Researcher: The target is the flagellar protein FliT from Clostridium: MNNEMERYKELSKSMLDALEKEDYDEFDSLLYKRQEIIDSFTENNDSDYFEVLYDKYDIKSIDMKMKRLLRKYIENTKTEIKEYKLKMQSNESYISVKKENINIFSKRV

The starting nanobody, numbered sequentially along its chain, is: QLQLVESGGGLVQAGGSMRLSCAASRNIANSTVGWHRQAPGKQRELVAKIYKGSISYADSVKGRFTISRDNTKNTVYLQMNSLKVEDTAVYYCAAIDKEEVTGYWGQGTQVTVSS

Here is the predicted structure of the unmutated complex.
């Protein structure tokens, strides 16, 4: 019985679902639980066996989807910061650029 | 690969203050970094975490604990004020590398609050 890898796969699916719902707190919590399974294989010197089971259970496809969503999230955050900085530069002279939306700069500074 | 080293723990009287440090072996600006604690006989619980500009705290520590980050030193701090006996625990630094979808734990530092 491969109970640990079934749990690893179910955690991976739950992590993907959390990312699709943008529930990053739940994603983080699930990731720590999943990592405990990997750490257990490492402590028992079963890392080669983990790799075999990782392939057998087709977990790579789930991980690739998660990495794609995370990469997109990270890049969107960088783009939003860059665009905000460019708007500040183009309007810095004598024009007030106060918007009624969220003031991201005052929260960071 | 990413190593986390906690420091600053020890013995403190109730009502006192203590600051924990978590030094990372490489850049953690794009990582979620947090503090967890485990009291004897209890499950490990999240205390505080920080990701870029987003900070959250457990209800039990709000208003008493403050998490902060110094990116120039790859270090995260936990300032603990108004300490209570029930804050006694091993405190662990933890990080999530979102690019590799990997989590890391430090070895922990003991915090003991005496009455």
């Amino acid at each position: 019985m491969n109970n640990e890898m079934e749990r690893y796969k179910e955690l991976s699916k739950s992590m993907l679902d959390a990312l699709e719902k943008e529930d990053y707190d739940e994603f983080d919590s699930l990731l720590y639980k999943r990592q405990e399974i990997i750490d257990s294989f490492t402590e028992n010197n079963d890392s080669d066996y983990f790799e075999v089971l990782y392939d057998k259970y087709d977990i790579k496809s789930i991980d690739m989807k998660m990495k794609r969503l995370l990469r997109k999230y990270i890049e969107n955050t960088k783009t939003e910061i860059k665009e905000y900085k460019l708007k500040m530069q183009s309007n810095e002279s004598y024009i007030s650029v106060k918007k009624e939306n969220i003031n991201i700069f005052s929260k960071r500074v | 690969q990413l190593q986390l080293v906690e420091s600053g723990g020890g013995l403190v009287q109730a009502g006192g203050s203590m600051r924990l440090s978590c030094a990372a072996s490489r850049n953690i600006a794009n990582s979620t970094v947090g503090w967890h604690r485990q009291a004897p006989g209890k499950q490990r619980e999240l205390v505080a975490k920080i990701y870029k500009g987003s900070i959250s705290y457990a209800d039990s520590v709000k208003g008493r604990f403050t998490i902060s980050r110094d990116n120039t030193k790859n270090t995260v701090y936990l300032q603990m004020n108004s300490l209570k006996v029930e804050d006694t625990a091993v405190y662990y630094c933890a990080a999530i590398d979102k690019e590799e979808v990997t989590g890391y734990w430090g070895q922990g530092t003991q915090v003991t609050v005496s009455s």

Modeller: All structures and outcomes here are computed predictions, unverified by measurement.

Researcher: How does I96F affect the thermodynamic favourability of binding?

Modeller: It is predicted to fall sharply. In the binder's CDR3, Ile96 rests against target Asp28, Leu31 and Tyr32. With phenylalanine, no reliable binding pose emerges, perhaps because the ring is too bulky. The start remains the working design.

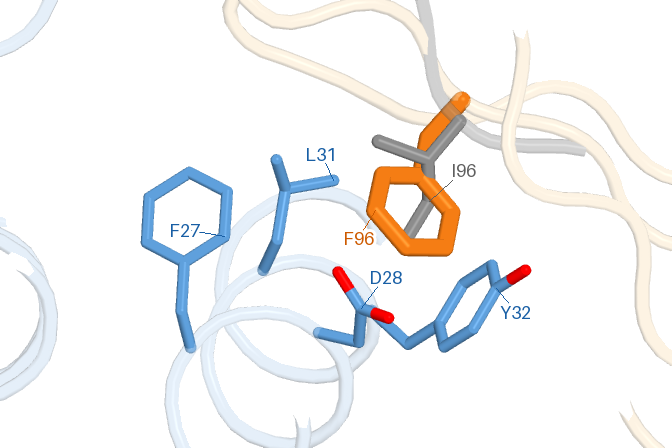
I96F overlaid on the earlier pose, with the old side chain gray, the new one orange, and target Phe27, Asp28, Leu31 and Tyr32 blue. Only one of the repeated predictions is pictured each time, with dashes for its possible hydrogen bonds; the description keeps to bonds found in a majority of the models.

Researcher: Does G103K strengthen binding?

Modeller: No, predicted binding gets much weaker. The backbone of CDR3's Gly103 hydrogen-bonds to target Gln35, whereas the lysine variant cannot be placed with confidence. There may be little room for a side chain.

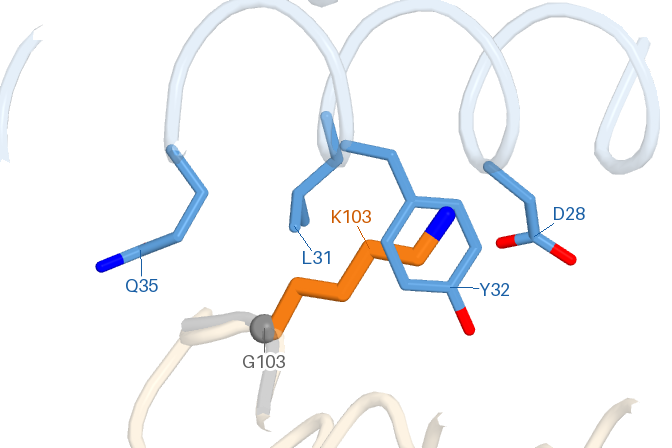
G103K overlaid on the earlier pose, with target Leu31, Tyr32 and Gln35.

Researcher: Is T32L worth pursuing?

Modeller: No, it is expected to bind far worse. Thr32 in CDR1 only grazes target Asp28, yet leucine leaves the pose uncertain. A larger, nonpolar group may sit poorly beside that carboxylate.

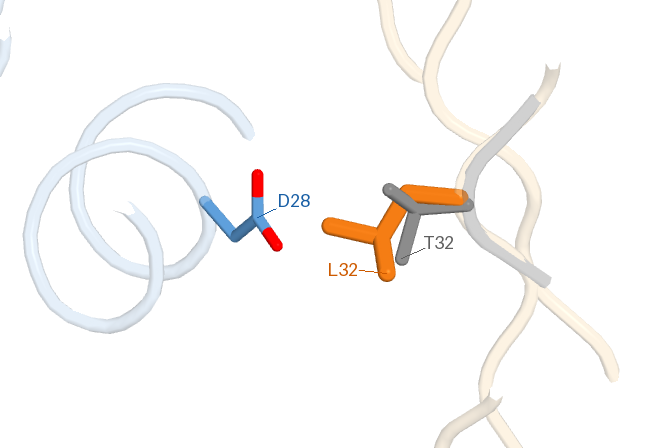
T32L overlaid on the earlier pose, with target Asp28.

Researcher: Is T102R better, worse or the same as the working design?

Modeller: Better, by prediction, and it is carried forward. Threonine and arginine at this CDR3 position both just brush target Leu31 and Gln35, so the contacts don't explain the gain.

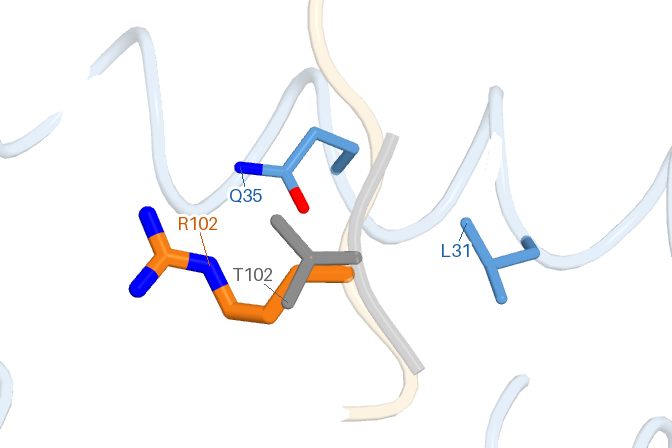
T102R with target Leu31 and Gln35.

Researcher: What would you anticipate from I96H?

Modeller: A large decline in predicted binding. Isoleucine's packing against target Asp28, Leu31 and Tyr32 gives way to an uncertain pose. Histidine is flat and more polar, probably a poor substitute for a branched hydrocarbon.

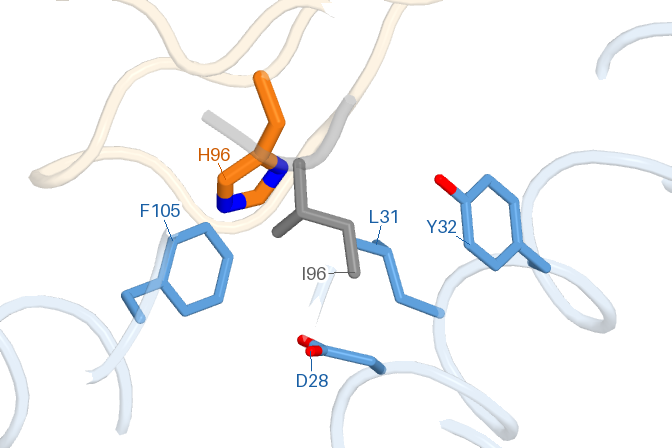
I96H with target Asp28, Leu31 and Tyr32.

Researcher: What does A94L do to the favourability of binding?

Modeller: It drops steeply in the model. Ala94, at the start of CDR3, lies against target Tyr32. Leucine yields no dependable pose, suggesting that the space suits a methyl group and little more.

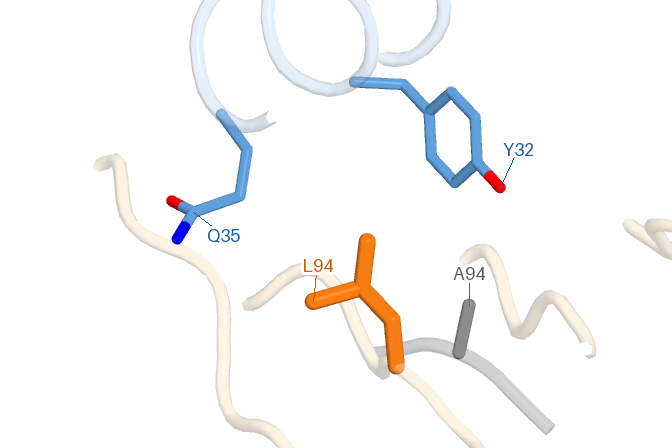
A94L with target Tyr32 and Gln35.

Researcher: Does R102M make binding stronger?

Modeller: No, it is predicted to be far weaker. The binder's Arg102 only skims target Leu31 and Gln35, yet methionine leaves the binder's placement unclear. Polarity, which arginine and threonine share, may matter, though these light contacts cannot establish that.

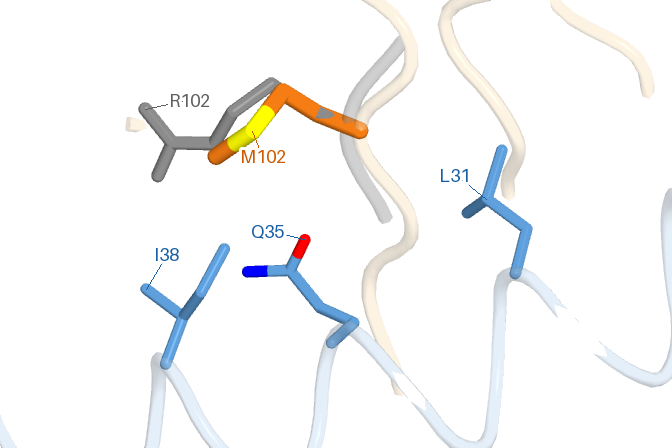
R102M with target Leu31, Gln35 and Ile38.

Researcher: Is E99A worth taking further?

Modeller: No, it is modelled to bind worse. Glutamate and alanine at this CDR3 position both have marginal contact with target Lys67 and Ile74. The contacts offer no explanation, although a longer-range attraction to the lysine could be lost.

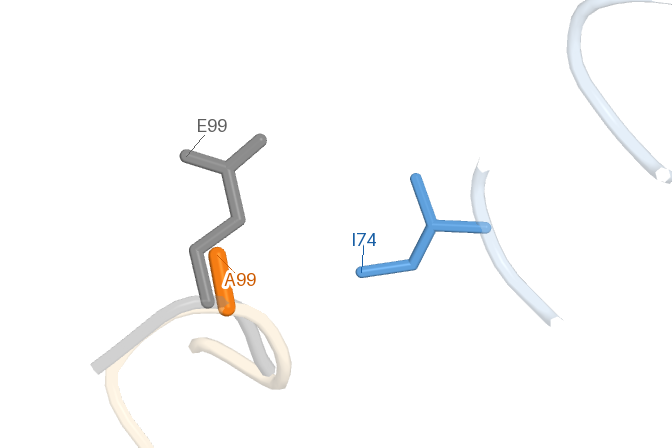
E99A with target Ile74.

Researcher: How does T32V compare with the working design?

Modeller: Its predicted binding is far worse, with no trustworthy pose. Valine nearly matches threonine's shape but lacks its hydroxyl. Taken with leucine, this suggests that binder position 32 needs polarity, however lightly it touches target Asp28.

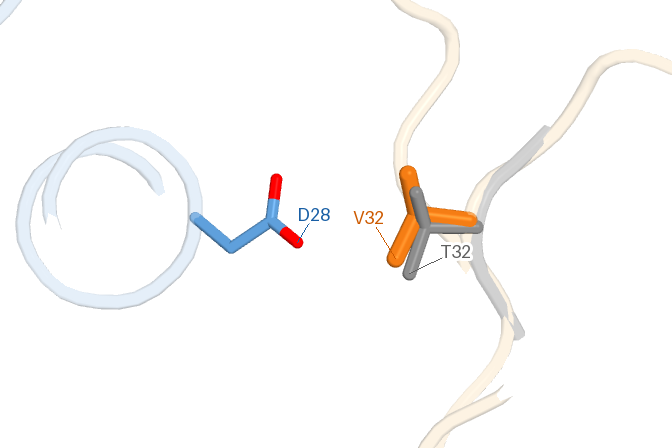
T32V overlaid on the earlier pose, with target Asp28.

Researcher: What outcome would you expect from E100W?

Modeller: A steep predicted decline. CDR3's Glu100 sits just within reach of target Lys67, while the tryptophan variant has no convincing pose. Lost charge attraction or added bulk could be responsible.

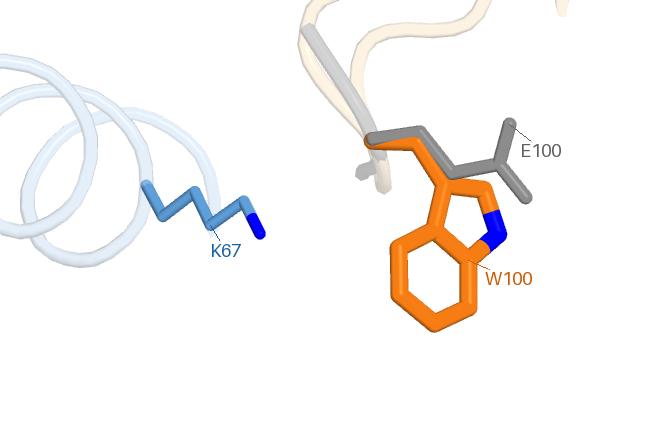
E100W with target Lys67.

Researcher: How does the favourability of binding respond to K98I?

Modeller: It is computed to go down greatly. Lys98 in CDR3 forms a salt bridge with target Asp28 and lies against Leu70 and Ile74. Isoleucine leaves the pose unresolved, plausibly because it is shorter and offers the aspartate no polar partner.

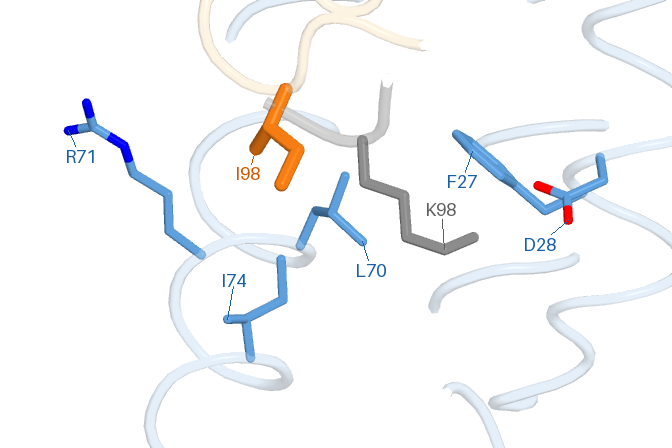
K98I with target Asp28, Leu70 and Ile74.

Researcher: Does K98Y strengthen binding?

Modeller: Yes, predicted binding strengthens, and the edit joins the working design. Tyrosine trades the salt bridge for a hydrogen bond to target Asp28, keeps Leu70 and Ile74, and adds packing against Phe27, Asp28 and Tyr73. Its ring seems to cover this largely hydrophobic patch better than lysine's slender chain.

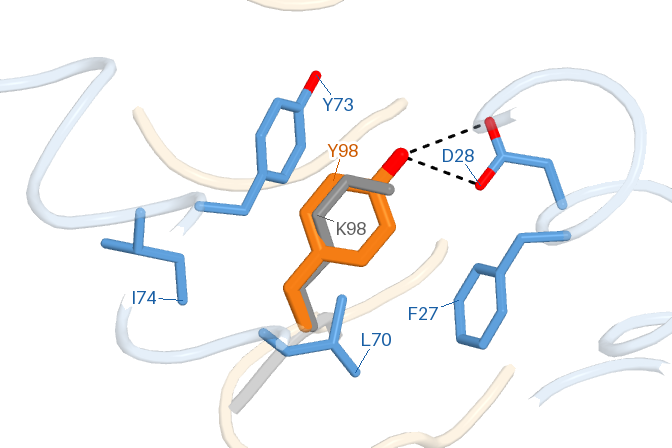
K98Y with target Phe27, Asp28, Leu70, Tyr73 and Ile74.

Researcher: Is I96K worth pursuing for binding?

Modeller: No, it is predicted to bind much worse. Lysine retains the packing against target Asp28, Leu31 and Tyr32 and adds a salt bridge to Asp28, but the pose shifts. Binder Val101 and Arg102 pick up target Met66 and Ile38, respectively. Meanwhile, binder Lys49 loses its salt bridges to target Asp25 and Asp28, and binder Tyr51 leaves target Tyr73. The new lysine may compete with Lys49 for the same acidic patch.

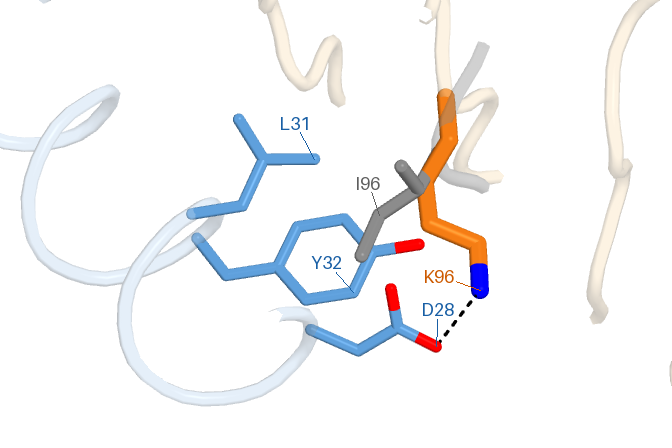
I96K with target Asp28, Leu31 and Tyr32.

Researcher: Is V101D better, worse or the same for binding?

Modeller: Far worse, in the prediction. CDR3's Val101 nestles against target Lys67 and Leu70, and aspartate gives no reliable pose. Burying a charge beside the leucine probably costs more than the nearby lysine can repay.

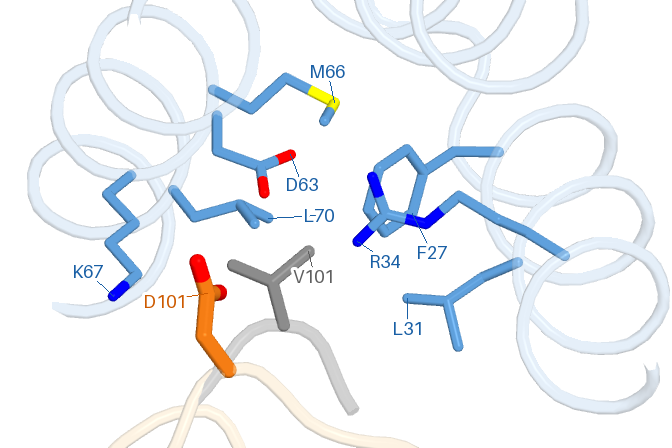
V101D overlaid on the earlier pose, with target Phe27, Met66, Lys67 and Leu70.

Researcher: What would you anticipate with Y51F?

Modeller: A predicted improvement, which the working design keeps. Tyr51 in CDR2 contacts target Tyr73 and Thr77, and phenylalanine adds Ile74. Binder Asn30 also gains contact with Ile74, while binder Lys52 hydrogen-bonds to that residue's backbone and meets target Lys78, losing Ile81. Removing the hydroxyl may let the ring and neighbouring loops settle more snugly.

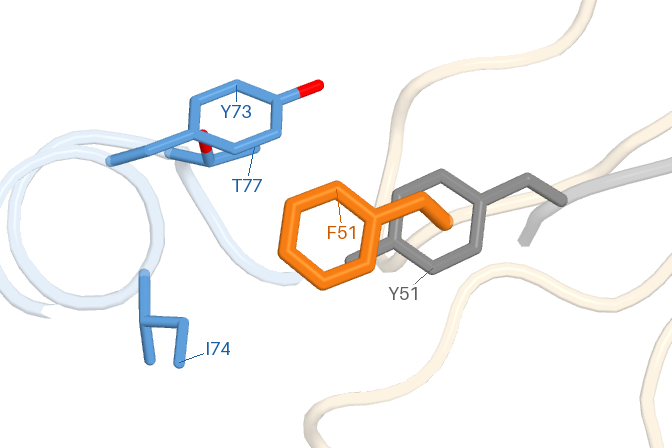
Y51F with target Tyr73, Ile74 and Thr77.

Researcher: How is the favourability of binding affected by Y98F?

Modeller: It is predicted to be about the same, so the binder keeps Tyr98. Phenylalanine loses the hydrogen bond and packing with target Asp28 but retains Phe27, Leu70, Tyr73 and Ile74. The ring therefore seems to supply most of the benefit.

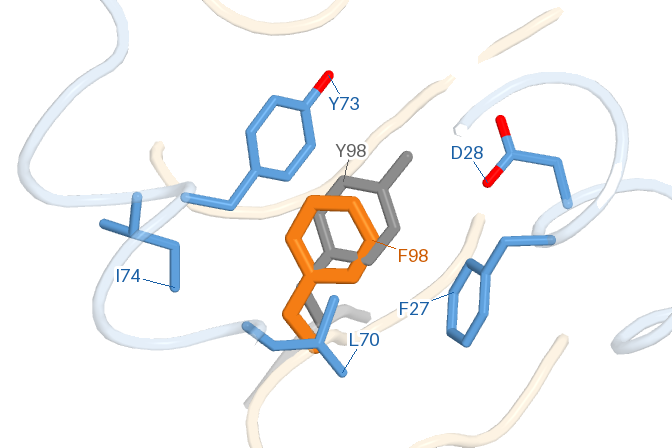
Y98F with target Phe27, Asp28, Leu70, Tyr73 and Ile74.

Researcher: Which design is best overall?

Modeller: T102R+K98Y+Y51F, predicted to bind far better than the start, with a confidently modelled interface: QLQLVESGGGLVQAGGSMRLSCAASRNIANSTVGWHRQAPGKQRELVAKIFKGSISYADSVKGRFTISRDNTKNTVYLQMNSLKVEDTAVYYCAAIDYEEVRGYWGQGTQVTVSS

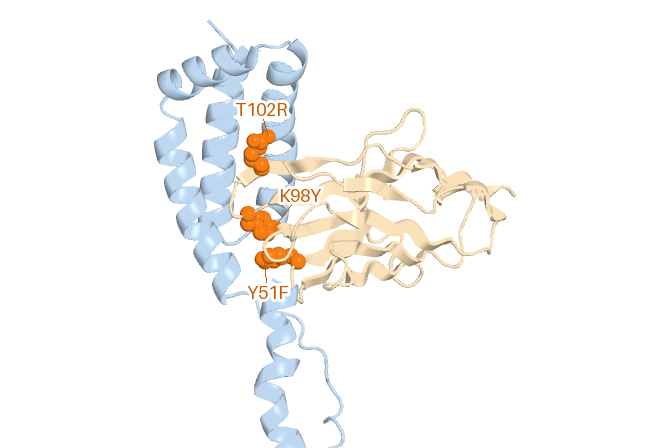
The final complex, with the target pale blue, the binder pale orange and the side chains changed by T102R+K98Y+Y51F as orange spheres.

Researcher: What does this target want from a binder?

Modeller: The predictions favour aromatic rings at binder positions 98 and 51, together covering target Phe27, Leu70, Tyr73, Ile74 and Thr77, with nonpolar Val101 alongside on the binder. Target Tyr32 is met by the binder's small Ala94 and branched Ile96, plus framework His36 and Trp105. Binder Lys49 pairs with target Asp25 and Asp28, though neither it nor those framework residues is varied here.

On the binder, they also favour glycine at 103, whose backbone bonds to target Gln35, and polar side chains at the rim: Thr32, Glu99, Glu100 and Arg102. They argue against rings or positive charge at 96, bulk at 94 or 103, isoleucine at 98, negative charge at 101, and hydrophobic replacements at those rim positions, even where contact looks slight.